# Meeting a Glycine Turn Between Two Arginines

The target is a proteinase inhibitor I42, chagasin domain-containing protein from Intrasporangium. Proteins of the chagasin family are known as inhibitors of cysteine proteases.

The target sequence is: MQHVISEPPDGARIQVAPGDEVVLRLGQQSGGGYLWTLAEVPQFLSVLATEVEQVERAQPGLLRTAALGLRATRAGTGDVVVTLRRPWEVEPVEQRRIHIEVR

The binder is a 67-residue minibinder, and the first baseline is: MSLEEIYEMAGGDPDEAARLLFDYALEEGPWSVQESVVDFLQDQQLYEALGKYEPLIDRMMEEHRRQ

Predicted complex (target, then binder):
């Protein structure tokens, strides 16, 4: 089963079953070079493809949406950390910690 | 001319691609073009080349925010 979670707040809690997929959808400002990336992933989750959805060029002010995919490979409890940063910089401008329980 | 066509003119050189695309963005003027150039280079994963334009990116974002 695939769980699509849009804009999880910092501290969000998600429960899934082994074999399930989780897709985190996160908005980011266009034009600044900022990307949402997976900074920490517990060992009971594996990373699927991560993508940034394109917005149409003629619609200024729309957010680009990152889709960060994970698969629950076994039971476990732990945190996923996502950060918003420019890949050429060290410090993120935003961070969210999402608690995942697989049972 | 599309951003992909401009990118292809660089012949596989990321620094040349960034140069051509930012020259195009400055020539065309509107924020939507500048925004698209940054996003396009980001999507091509040309982060090192893109990062060399950080002062320009920051100036353009600041100017857009004021409008």
């Amino acid at each position: 089963m695939q769980h699509v979670i849009s804009e999880p707040p910092d501290g969000a809690r998600i429960q899934v079953a082994p074999g399930d997929e989780v897709v985190l959808r996160l908005g980011q400002q266009s034009g600044g070079g900022y990307l949402w990336t997976l900074a920490e992933v517990p060992q009971f989750l594996s990373v699927l493809a991560t993508e940034v959805e394109q917005v149409e060029r003629a619609q200024p002010g729309l957010l680009r949406t990152a889709a960060l995919g994970l698969r629950a490979t076994r039971a476990g409890t732990g945190d996923v950390v996502v950060t918003l940063r420019r890949p050429w910089e060290v410090e993120p401008v935003e961070q969210r910690r999402i608690h995942i329980e697989v049972r | 001319m599309s951003l992909e066509e401009i990118y292809e003119m660089a012949g596989g050189d990321p620094d040349e691609a960034a140069r051509l695309l930012f020259d195009y963005a400055l020539e065309e003027g509107p924020w939507s073009v500048q925004e698209s150039v940054v996003d396009f280079l980001q999507d091509q994963q040309l982060y090192e080349a893109l990062g060399k334009y950080e002062p320009l990116i920051d100036r353009m974002m600041e100017e857009h925010r004021r409008q």

The site poses an awkward chemical problem. Its centre, target Ser30 to Gly33, is mostly glycine, so it offers backbone and very little side chain to hold. Around it lie greasy surfaces, target Leu35, Pro87 and Trp88, and two positive charges, target Arg64 and Arg86. A binder has to fit closely against the glycines, cover the greasy patches and answer the charges, all at once.

The starting design does this with two helices. Helix 3 lays Trp31, Glu35, Val38, Asp39, Gln42 and Asp43 along the glycine turn and Arg64. Helix 4 brings Tyr47, Leu50, Glu54, Ile57, Asp58 and Met61 to the rest. Structures and outcomes alike are computed, not measured: each mutation's effect is read from how a structure prediction model rates the interface.

## Helix 3 over the glycine turn

Does tyrosine in place of Glu35 improve complementarity at the interface with the target?

Prediction: Yes, binding improves. In the baseline, binder Glu35 sits against target Ser30 and Gly31. The new tyrosine keeps Gly31 and reaches target Gln59 and Pro60, while binder Trp31 loses its contact with Gly31. A likely reason is size: the aromatic ring covers more surface than the carboxylate did. This variant becomes the baseline.

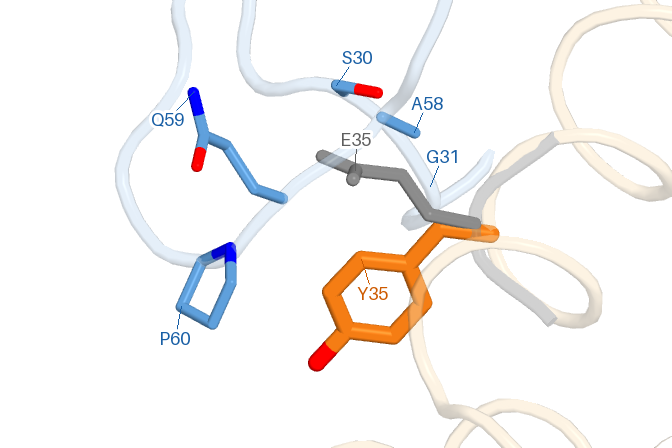
Tyrosine (orange) in place of Glu35 (gray) on the binder, near target Ser30, Gly31, Gln59 and Pro60 (blue). Only one of the repeated predictions is pictured each time, with dashes for its possible hydrogen bonds; a bond that most other predictions lack is treated as absent in the text.

Would swapping the baseline for a variant with isoleucine in place of Val38 and alanine in place of Gly51 improve our hit against the target?

Prediction: No, a large setback. Binder Val38 rests on target Gly31, and binder Gly51, on helix 4, only just reaches target Trp88. The model settles on no reliable pose for the variant, so there are no new contacts to compare. Both mutations add bulk, which may be unwelcome in a close fit, but the pair can't be separated. The baseline stands.

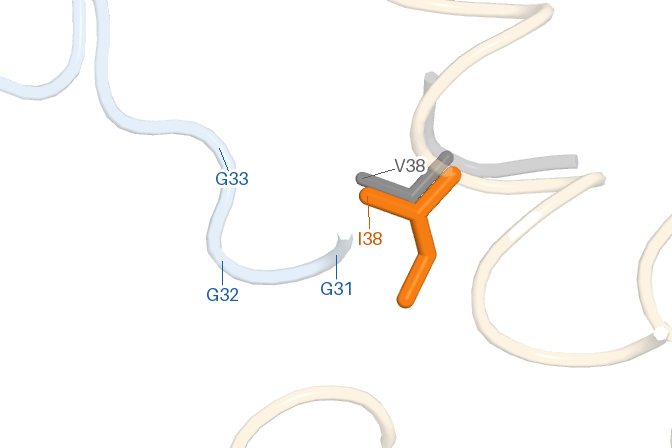
Isoleucine in place of binder Val38, near target Gly31, Gly32 and Gly33.

Is it true that threonine in place of Tyr35, phenylalanine in place of Leu50 and methionine in place of His64 would together leave binding to the target unaffected?

Prediction: No, binding would drop sharply. The baseline's Tyr35 touches target Gly31, Gln59 and Pro60, Leu50 covers Trp88, and His64 leans on Pro60. None of these can be traced with confidence in the variant. Threonine is much smaller than tyrosine, so lost coverage is a plausible part of the story, though three mutations share the blame. The baseline is kept.

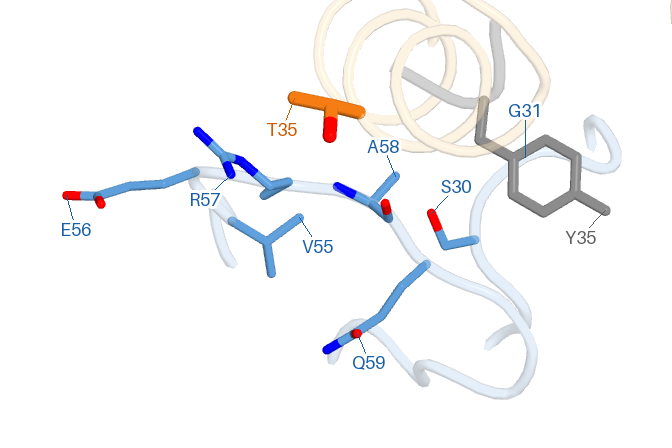
Threonine in place of binder Tyr35, laid onto the earlier design's pose, near target Gly31, Ala58 and Gln59.

## Where helix 4 meets Leu35 and Pro87

Predict the consequence of glutamine in place of Ser32, isoleucine in place of Tyr47 and alanine in place of Gly51 for target engagement.

Prediction: Probably much weaker engagement. Binder Ser32 grazes target Arg57 and Ala58, and Gly51 grazes Trp88. Tyr47 has the fuller role, lying across target Leu35 and Pro87. Isoleucine is greasy but lacks the aromatic ring, which may matter there. With no dependable pose for the variant, the contacts can't show which mutation does the harm, and the baseline doesn't move.

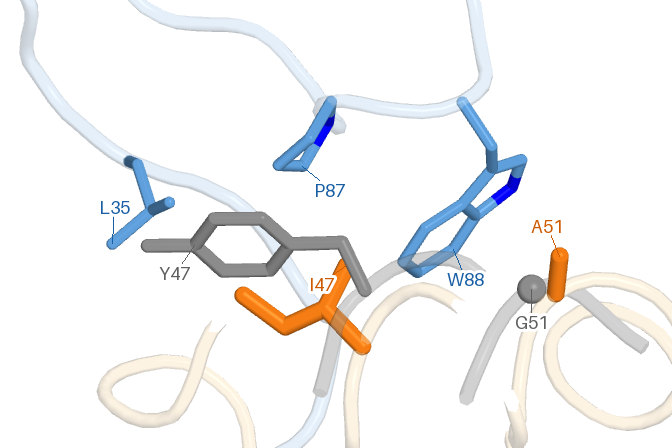
Isoleucine in place of binder Tyr47 and alanine in place of Gly51, laid onto the earlier design's pose, near target Leu35, Pro87 and Trp88.

Is the pairing of leucine in place of Tyr35 with methionine in place of Tyr47 a neutral change as far as binding goes?

Prediction: No, it's strongly detrimental. The baseline's two tyrosines serve different surfaces: Tyr35 meets target Gly31, Gln59 and Pro60, while Tyr47 meets Leu35 and Pro87. Both replacements are hydrophobic, so greasiness alone doesn't seem to be enough, and the loss of two aromatic rings is a reasonable suspect. The variant's own interface is too uncertain to read. It is set aside.

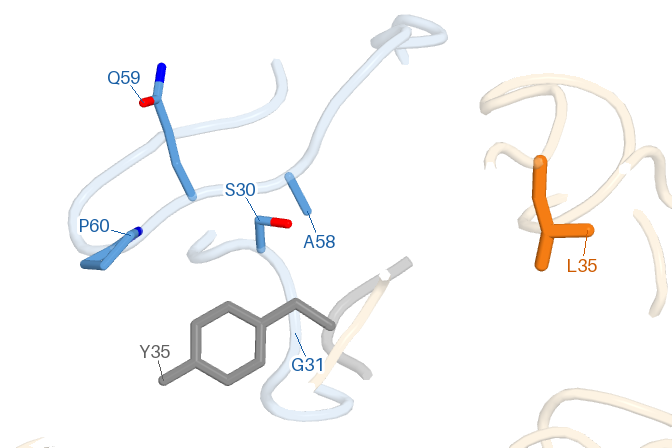
Leucine in place of binder Tyr35, laid onto the earlier design's pose, near target Gly31, Gln59 and Pro60.

Is binding to the target preserved, improved, or reduced following asparagine in place of Tyr35, glutamine in place of Tyr47 and phenylalanine in place of Ile57?

Prediction: Reduced, and by a wide margin. Here the same two tyrosines give way to polar side chains, and Ile57, which sits on target Gly32, becomes a larger aromatic. Small polar groups probably make poor cover for Pro60, Leu35 and Pro87. The model offers no trustworthy pose, so the share owed to each mutation stays unknown. The baseline remains as it was.

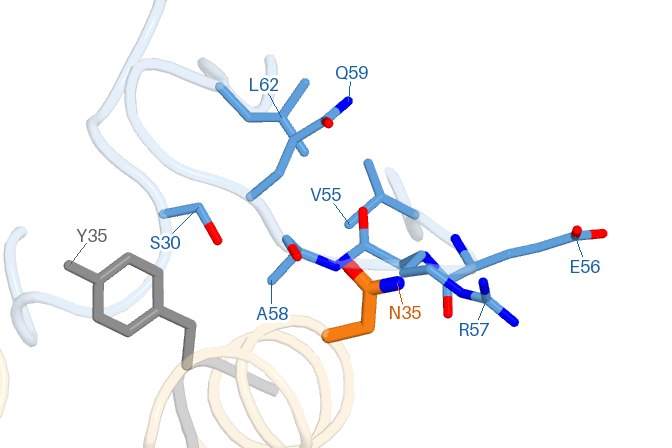
Asparagine in place of binder Tyr35, laid onto the earlier design's pose, near target Ala58, Gln59 and Leu62.

## Polar and charged partners for Ser30 and Arg64

Do glutamate in place of Asp39, leucine in place of Ile57 and phenylalanine in place of Met61 improve complementarity at the interface with the target?

Prediction: No, binding worsens. Binder Asp39 does a lot in the baseline: it hydrogen-bonds to target Ser30 and to the backbone of Gly31, and forms a salt bridge with Arg64. Glutamate keeps the charge but is longer, which may upset such a crowded set of contacts. Ile57 and Met61 both rest on Gly32, so they are suspects too. The variant's contacts are unclear, and the baseline holds.

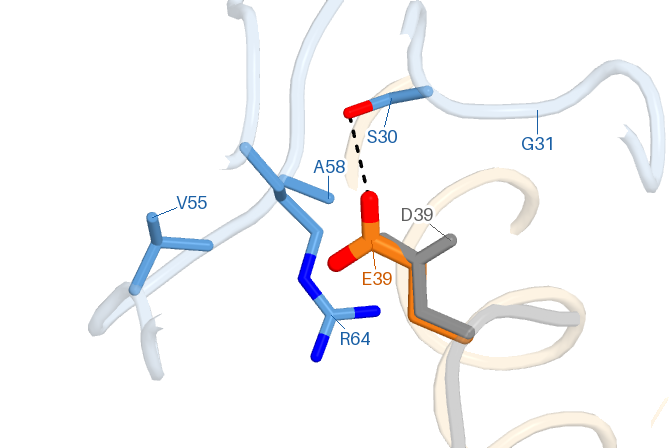
Glutamate in place of binder Asp39, near target Ser30, Gly31 and Arg64.

Would swapping the baseline for a variant with arginine in place of Gln42, alanine in place of Asp43 and threonine in place of Leu50 improve our hit against the target?

Prediction: No, a severe setback. Binder Gln42 touches target Gly33 and Leu35 and hydrogen-bonds to the backbone of Tyr34. Asp43 forms a salt bridge with Arg64, and Leu50 covers Trp88. Adding a positive charge and removing a negative one is a poor match for a site containing Arg64, which may explain part of the fall. No reliable pose emerges, and the baseline carries on.

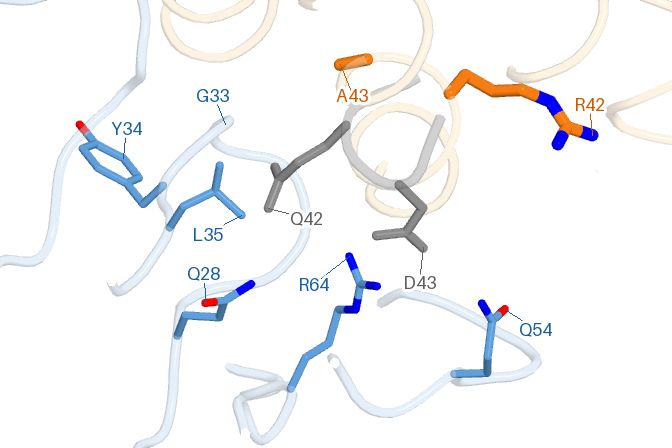
Arginine in place of binder Gln42 and alanine in place of Asp43, laid onto the earlier design's pose, near target Gly33, Tyr34, Leu35 and Arg64.

## The middle of helix 3, from Pro60 to Pro87

Is it true that serine in place of Tyr35 and leucine in place of Gln42 would leave binding to the target unaffected?

Prediction: No, binding would rise substantially. Serine gives up most of Tyr35's contacts, only grazing target Ser30 and Gly31. Leu42 loses the hydrogen bond to Tyr34's backbone but keeps Gly33 and Leu35 and adds Pro87. Elsewhere, binder Trp31 regains Gly31 and Ile57 reaches Trp88. A greasy side chain plausibly suits Leu35 and Pro87 better than a polar one, though the two mutations are not separated. This variant is the new baseline.

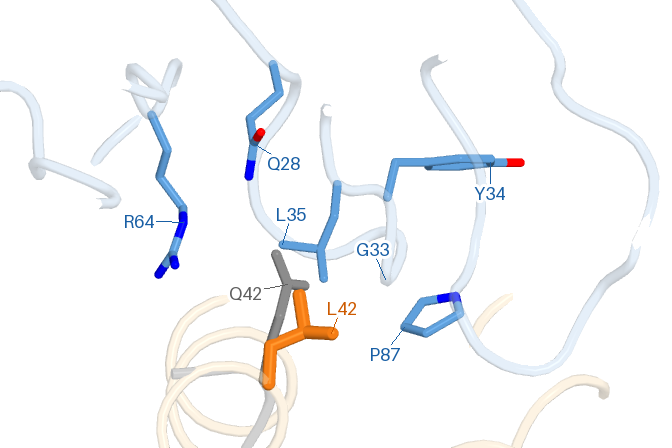
Leucine in place of binder Gln42, near target Gly33, Tyr34, Leu35 and Pro87.

Predict the consequence of aspartate in place of Ser32, tyrosine in place of Ser35 and asparagine in place of Asp39 for target engagement.

Prediction: Probably stronger engagement. Position 32 touches target Pro60 before and after. Tyr35 now meets Gly31, Gly61 and Leu62. Asn39 trades the salt bridge with Arg64 for a hydrogen bond, keeps its bonds to Ser30 and Gly31's backbone, and adds one to Gly61's backbone. Leu42 gains Ser30, while Trp31 loses Gly31 and Tyr47 loses Leu35. The larger ring at 35 may help, but the credit is shared. The baseline moves to this variant.

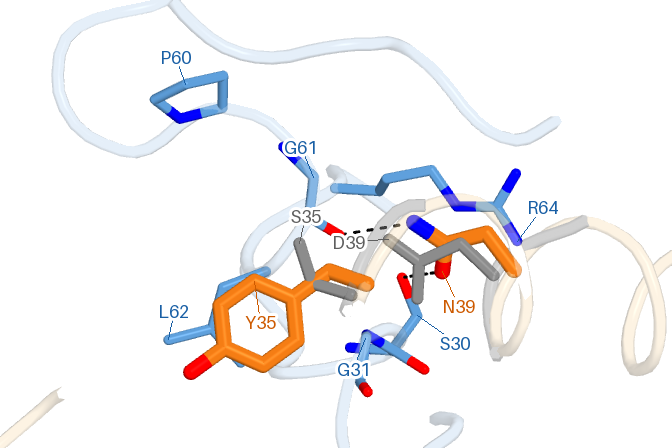
Tyrosine in place of binder Ser35 and asparagine in place of Asp39, near target Ser30, Gly31, Gly61, Leu62 and Arg64.

## Val38 on Gly31

Is proline in place of Val38 a neutral change as far as binding goes?

Prediction: No, it's highly detrimental. Binder Val38 sits on target Gly31, whereas the proline merely skims Gly33. Tyr35 gains Ser30 but loses Gly61 and Leu62, and Asn39 loses its hydrogen bond to Ser30. A new backbone-to-backbone hydrogen bond between binder Gln34 and target Gly32 doesn't make up for it. Proline tends to disrupt helices, and this position is within one, so that is the likely cause. The baseline keeps its valine.

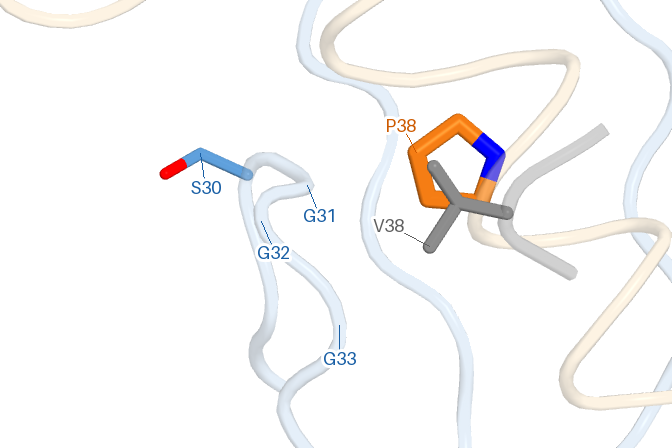
Proline in place of binder Val38, near target Ser30, Gly31, Gly32 and Gly33.

Is binding to the target preserved, improved, or reduced following serine in place of Pro30, methionine in place of Gln34 and proline in place of Val38?

Prediction: Reduced, and heavily. Binder positions 30 and 34 have no lasting target contact before or after, and Pro38 still touches target Gly31. Tyr35 swaps Gly61 and Leu62 for Pro60, and Asn39 loses its bond to Gly61's backbone. Asp32 gains a hydrogen bond to Ala58's backbone, and His64 gains Pro60. A strained helix 3 remains the simplest inference. Nothing is carried forward.

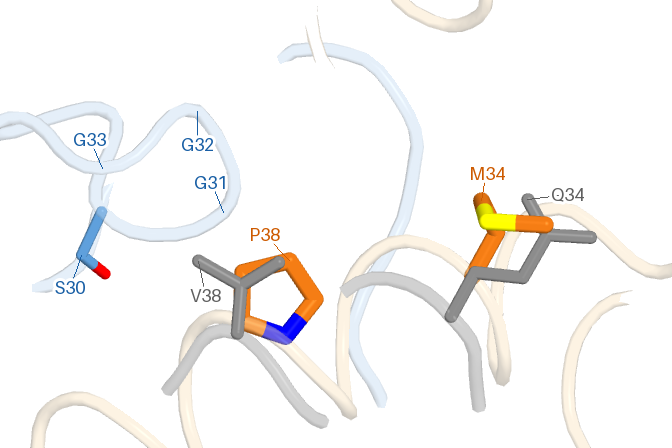
Proline in place of binder Val38 and methionine in place of Gln34, near target Ser30, Gly31, Gly32 and Gly33.

Do glutamine in place of Glu28, proline in place of Val38 and glutamate in place of Gln45 improve complementarity at the interface with the target?

Prediction: No, binding worsens greatly. Binder positions 28 and 45 have no steady target contact in either design. The binder's placement shifts, Pro38 only brushes target Gly33, and Tyr35 loses Gly61. Asn39 no longer covers Ser30 or bonds to Gly31's backbone, though its own backbone now bonds to Arg64. Gln34 and Gly32 pair through their backbones. Proline's poor fit in a helix could account for this, and the baseline is retained.

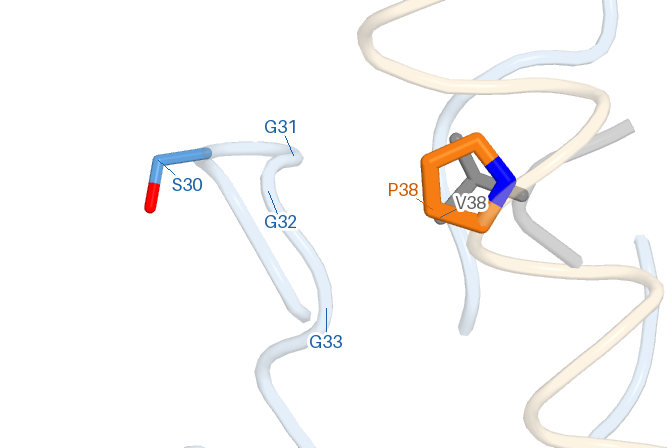
Proline in place of binder Val38, shown with target Ser30, Gly31, Gly32 and Gly33.

Would swapping the baseline for a variant with methionine in place of Gln34, proline in place of Val38 and arginine in place of Gln44 improve our hit against the target?

Prediction: No, a major setback. Pro38 holds on to target Gly31, and binder positions 34 and 44 stay clear of steady contact. The visible change is at Tyr35, which leaves Gly31, Gly61 and Leu62 for Gln59 and Pro60, where His64 also arrives. The helix-disrupting proline is again a fair suspect, not a proven one. The baseline is untouched.

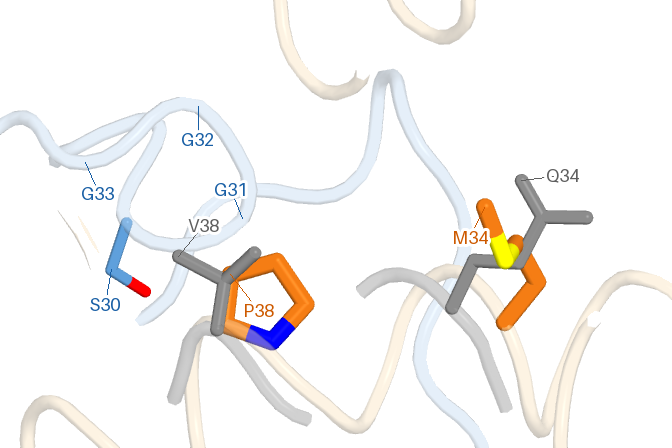
Proline in place of binder Val38 and methionine in place of Gln34, drawn with target Ser30 and Gly31 to Gly33.

## Both helices, and the core behind them

Is it true that asparagine in place of Tyr35 and aspartate in place of Leu50 would leave binding to the target unaffected?

Prediction: No, binding would drop steeply. Tyr35 covers target Gly31, Gly61 and Leu62, and Leu50 covers Trp88. Both replacements are polar, and one is charged, which probably suits neither Leu62 nor Trp88. The variant has no well-defined pose, so the two effects stay entangled. The baseline is still the one to beat.

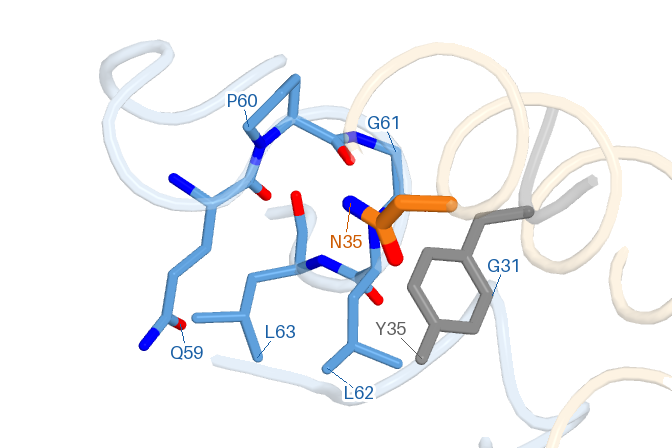
Asparagine in place of binder Tyr35, laid onto the earlier design's pose, near target Gly31, Gly61 and Leu62.

Predict the consequence of glutamine in place of Asp32, histidine in place of Asn39 and glutamine in place of Leu42 for target engagement.

Prediction: Probably far weaker engagement. Asp32 touches target Pro60. Asn39 holds hydrogen bonds to Ser30, Arg64 and the backbones of Gly31 and Gly61. Leu42 covers Ser30, Gly33, Leu35 and Pro87. Returning a polar side chain to position 42 may cost greasy contact, but histidine at 39 is just as open to suspicion. The model's pose is too unsure to decide, and the baseline persists.

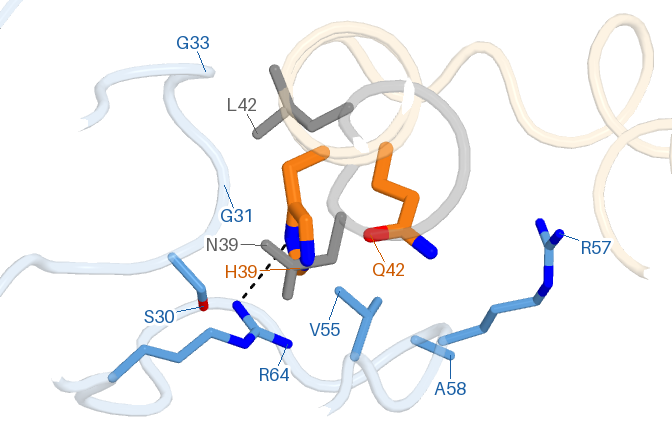
Histidine in place of binder Asn39 and glutamine in place of Leu42, near target Ser30, Gly31, Gly33 and Arg64.

Is arginine in place of Leu20 a neutral change as far as binding goes?

Prediction: No, it's severely detrimental. Binder Leu20 is on helix 2 and has no steady target contact, nor does the arginine. The only listed change is a gain, His64 on target Pro60, so the contacts don't explain the loss. One possibility is that a charge replacing a greasy side chain upsets the binder's own packing. The baseline keeps Leu20.

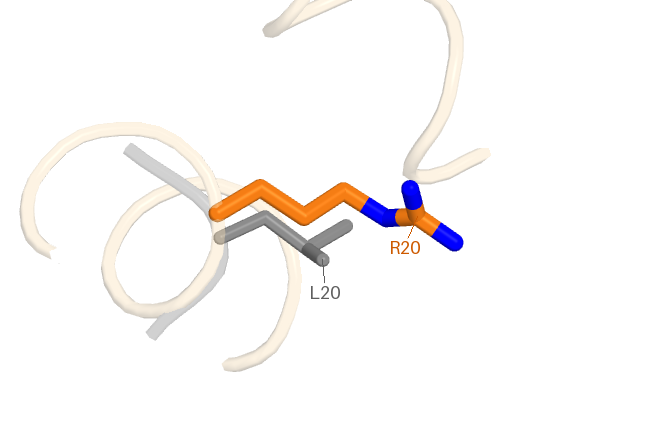
Arginine in place of binder Leu20, with no target residue close enough to be drawn.

Is binding to the target preserved, improved, or reduced following histidine in place of Tyr35, threonine in place of Val38 and isoleucine in place of Asp58?

Prediction: Reduced, by a large amount. Tyr35 covers target Gly31, Gly61 and Leu62, Val38 sits on Gly31, and Asp58 forms a salt bridge with Arg86. Isoleucine can't replace that charge, which is one plausible loss among three. No dependable new contacts appear, and the baseline is unchanged.

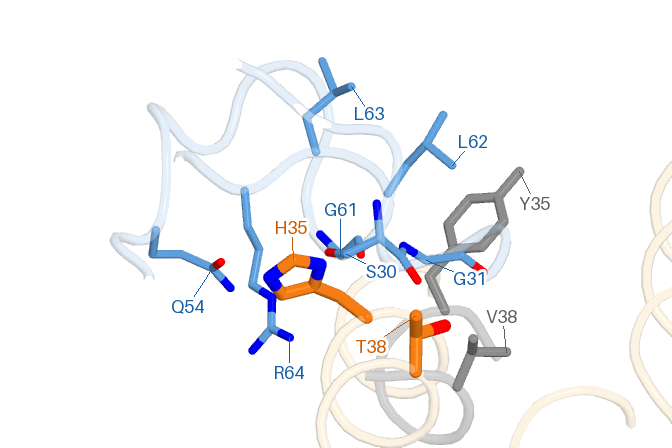
Histidine in place of binder Tyr35 and threonine in place of Val38, laid onto the earlier design's pose, near target Ser30, Gly31, Gly61 and Leu62.

Do proline in place of Val38 and glutamate in place of Gln45 improve complementarity at the interface with the target?

Prediction: No, binding worsens markedly. Pro38 only skims target Gly33, while position 45 has no steady contact either way. Tyr35 trades Gly61 and Leu62 for Ser30, and Asn39 no longer packs against Ser30. Trp31 gains Ala58, and Gln34 gains a backbone pairing with Gly32. Since proline alone is also predicted to be very harmful, it probably accounts for much of this. The baseline is not replaced.

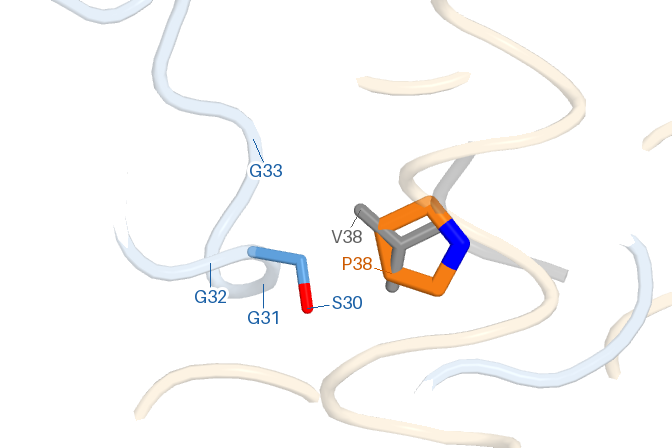
Proline in place of binder Val38, with target Ser30, Gly31, Gly32 and Gly33 alongside.

## What this target wants from a binder

The best design overall is the variant with Asp32, Tyr35 and Asn39, which also carries Leu42 from the baseline before it. It is predicted to bind far better than the start, with a confident modelled interface.

The final sequence is: MSLEEIYEMAGGDPDEAARLLFDYALEEGPWDVQYSVVNFLLDQQLYEALGKYEPLIDRMMEEHRRQ

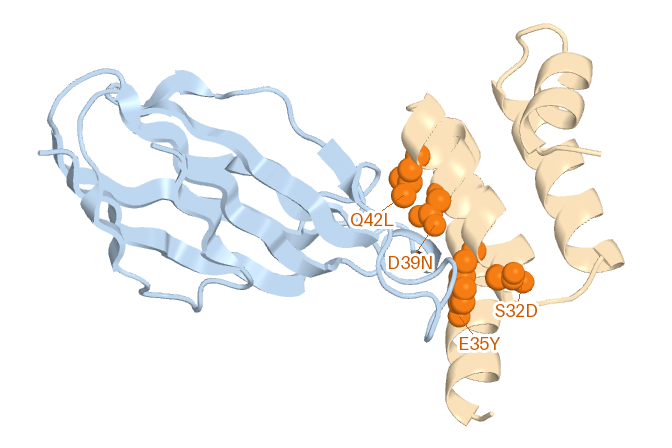
The whole final complex, target in pale blue and binder in pale orange, with the side chains that differ from the start as orange spheres.

On helix 3, the predictions favor a tyrosine at position 35, over Gly31, Gly61 and Leu62. It beat glutamate on its own; threonine, leucine, asparagine and histidine all fell in mixed variants. Serine appeared in one improved variant, alongside Leu42, so the ring isn't an absolute requirement. Position 42 favors a greasy leucine facing Leu35 and Pro87, with arginine and glutamine doing poorly in company. Position 39 favors a short polar side chain, aspartate or asparagine, to serve Ser30, Arg64 and the glycine backbone.

Valine is the best-supported choice at position 38. Proline there is the clearest thing to avoid, since it failed alone and in every combination. Asp43 looks worth keeping opposite Arg64, although its loss was only tested alongside other mutations.

On helix 4, the predictions favor keeping Tyr47 by Pro87, Leu50 on Trp88, and Ile57 and Met61 on Gly32. Replacements at these positions all came in losing groups, so the evidence is suggestive. Glu54 and Asp58 answer Arg86 with negative charge; Glu54 was never varied, and it also lies near target Glu89, a like charge.

Finally, not everything that matters touches the target. Arginine in place of Leu20 is predicted to be very costly with no contact to explain it, so the predictions favor leaving that leucine alone.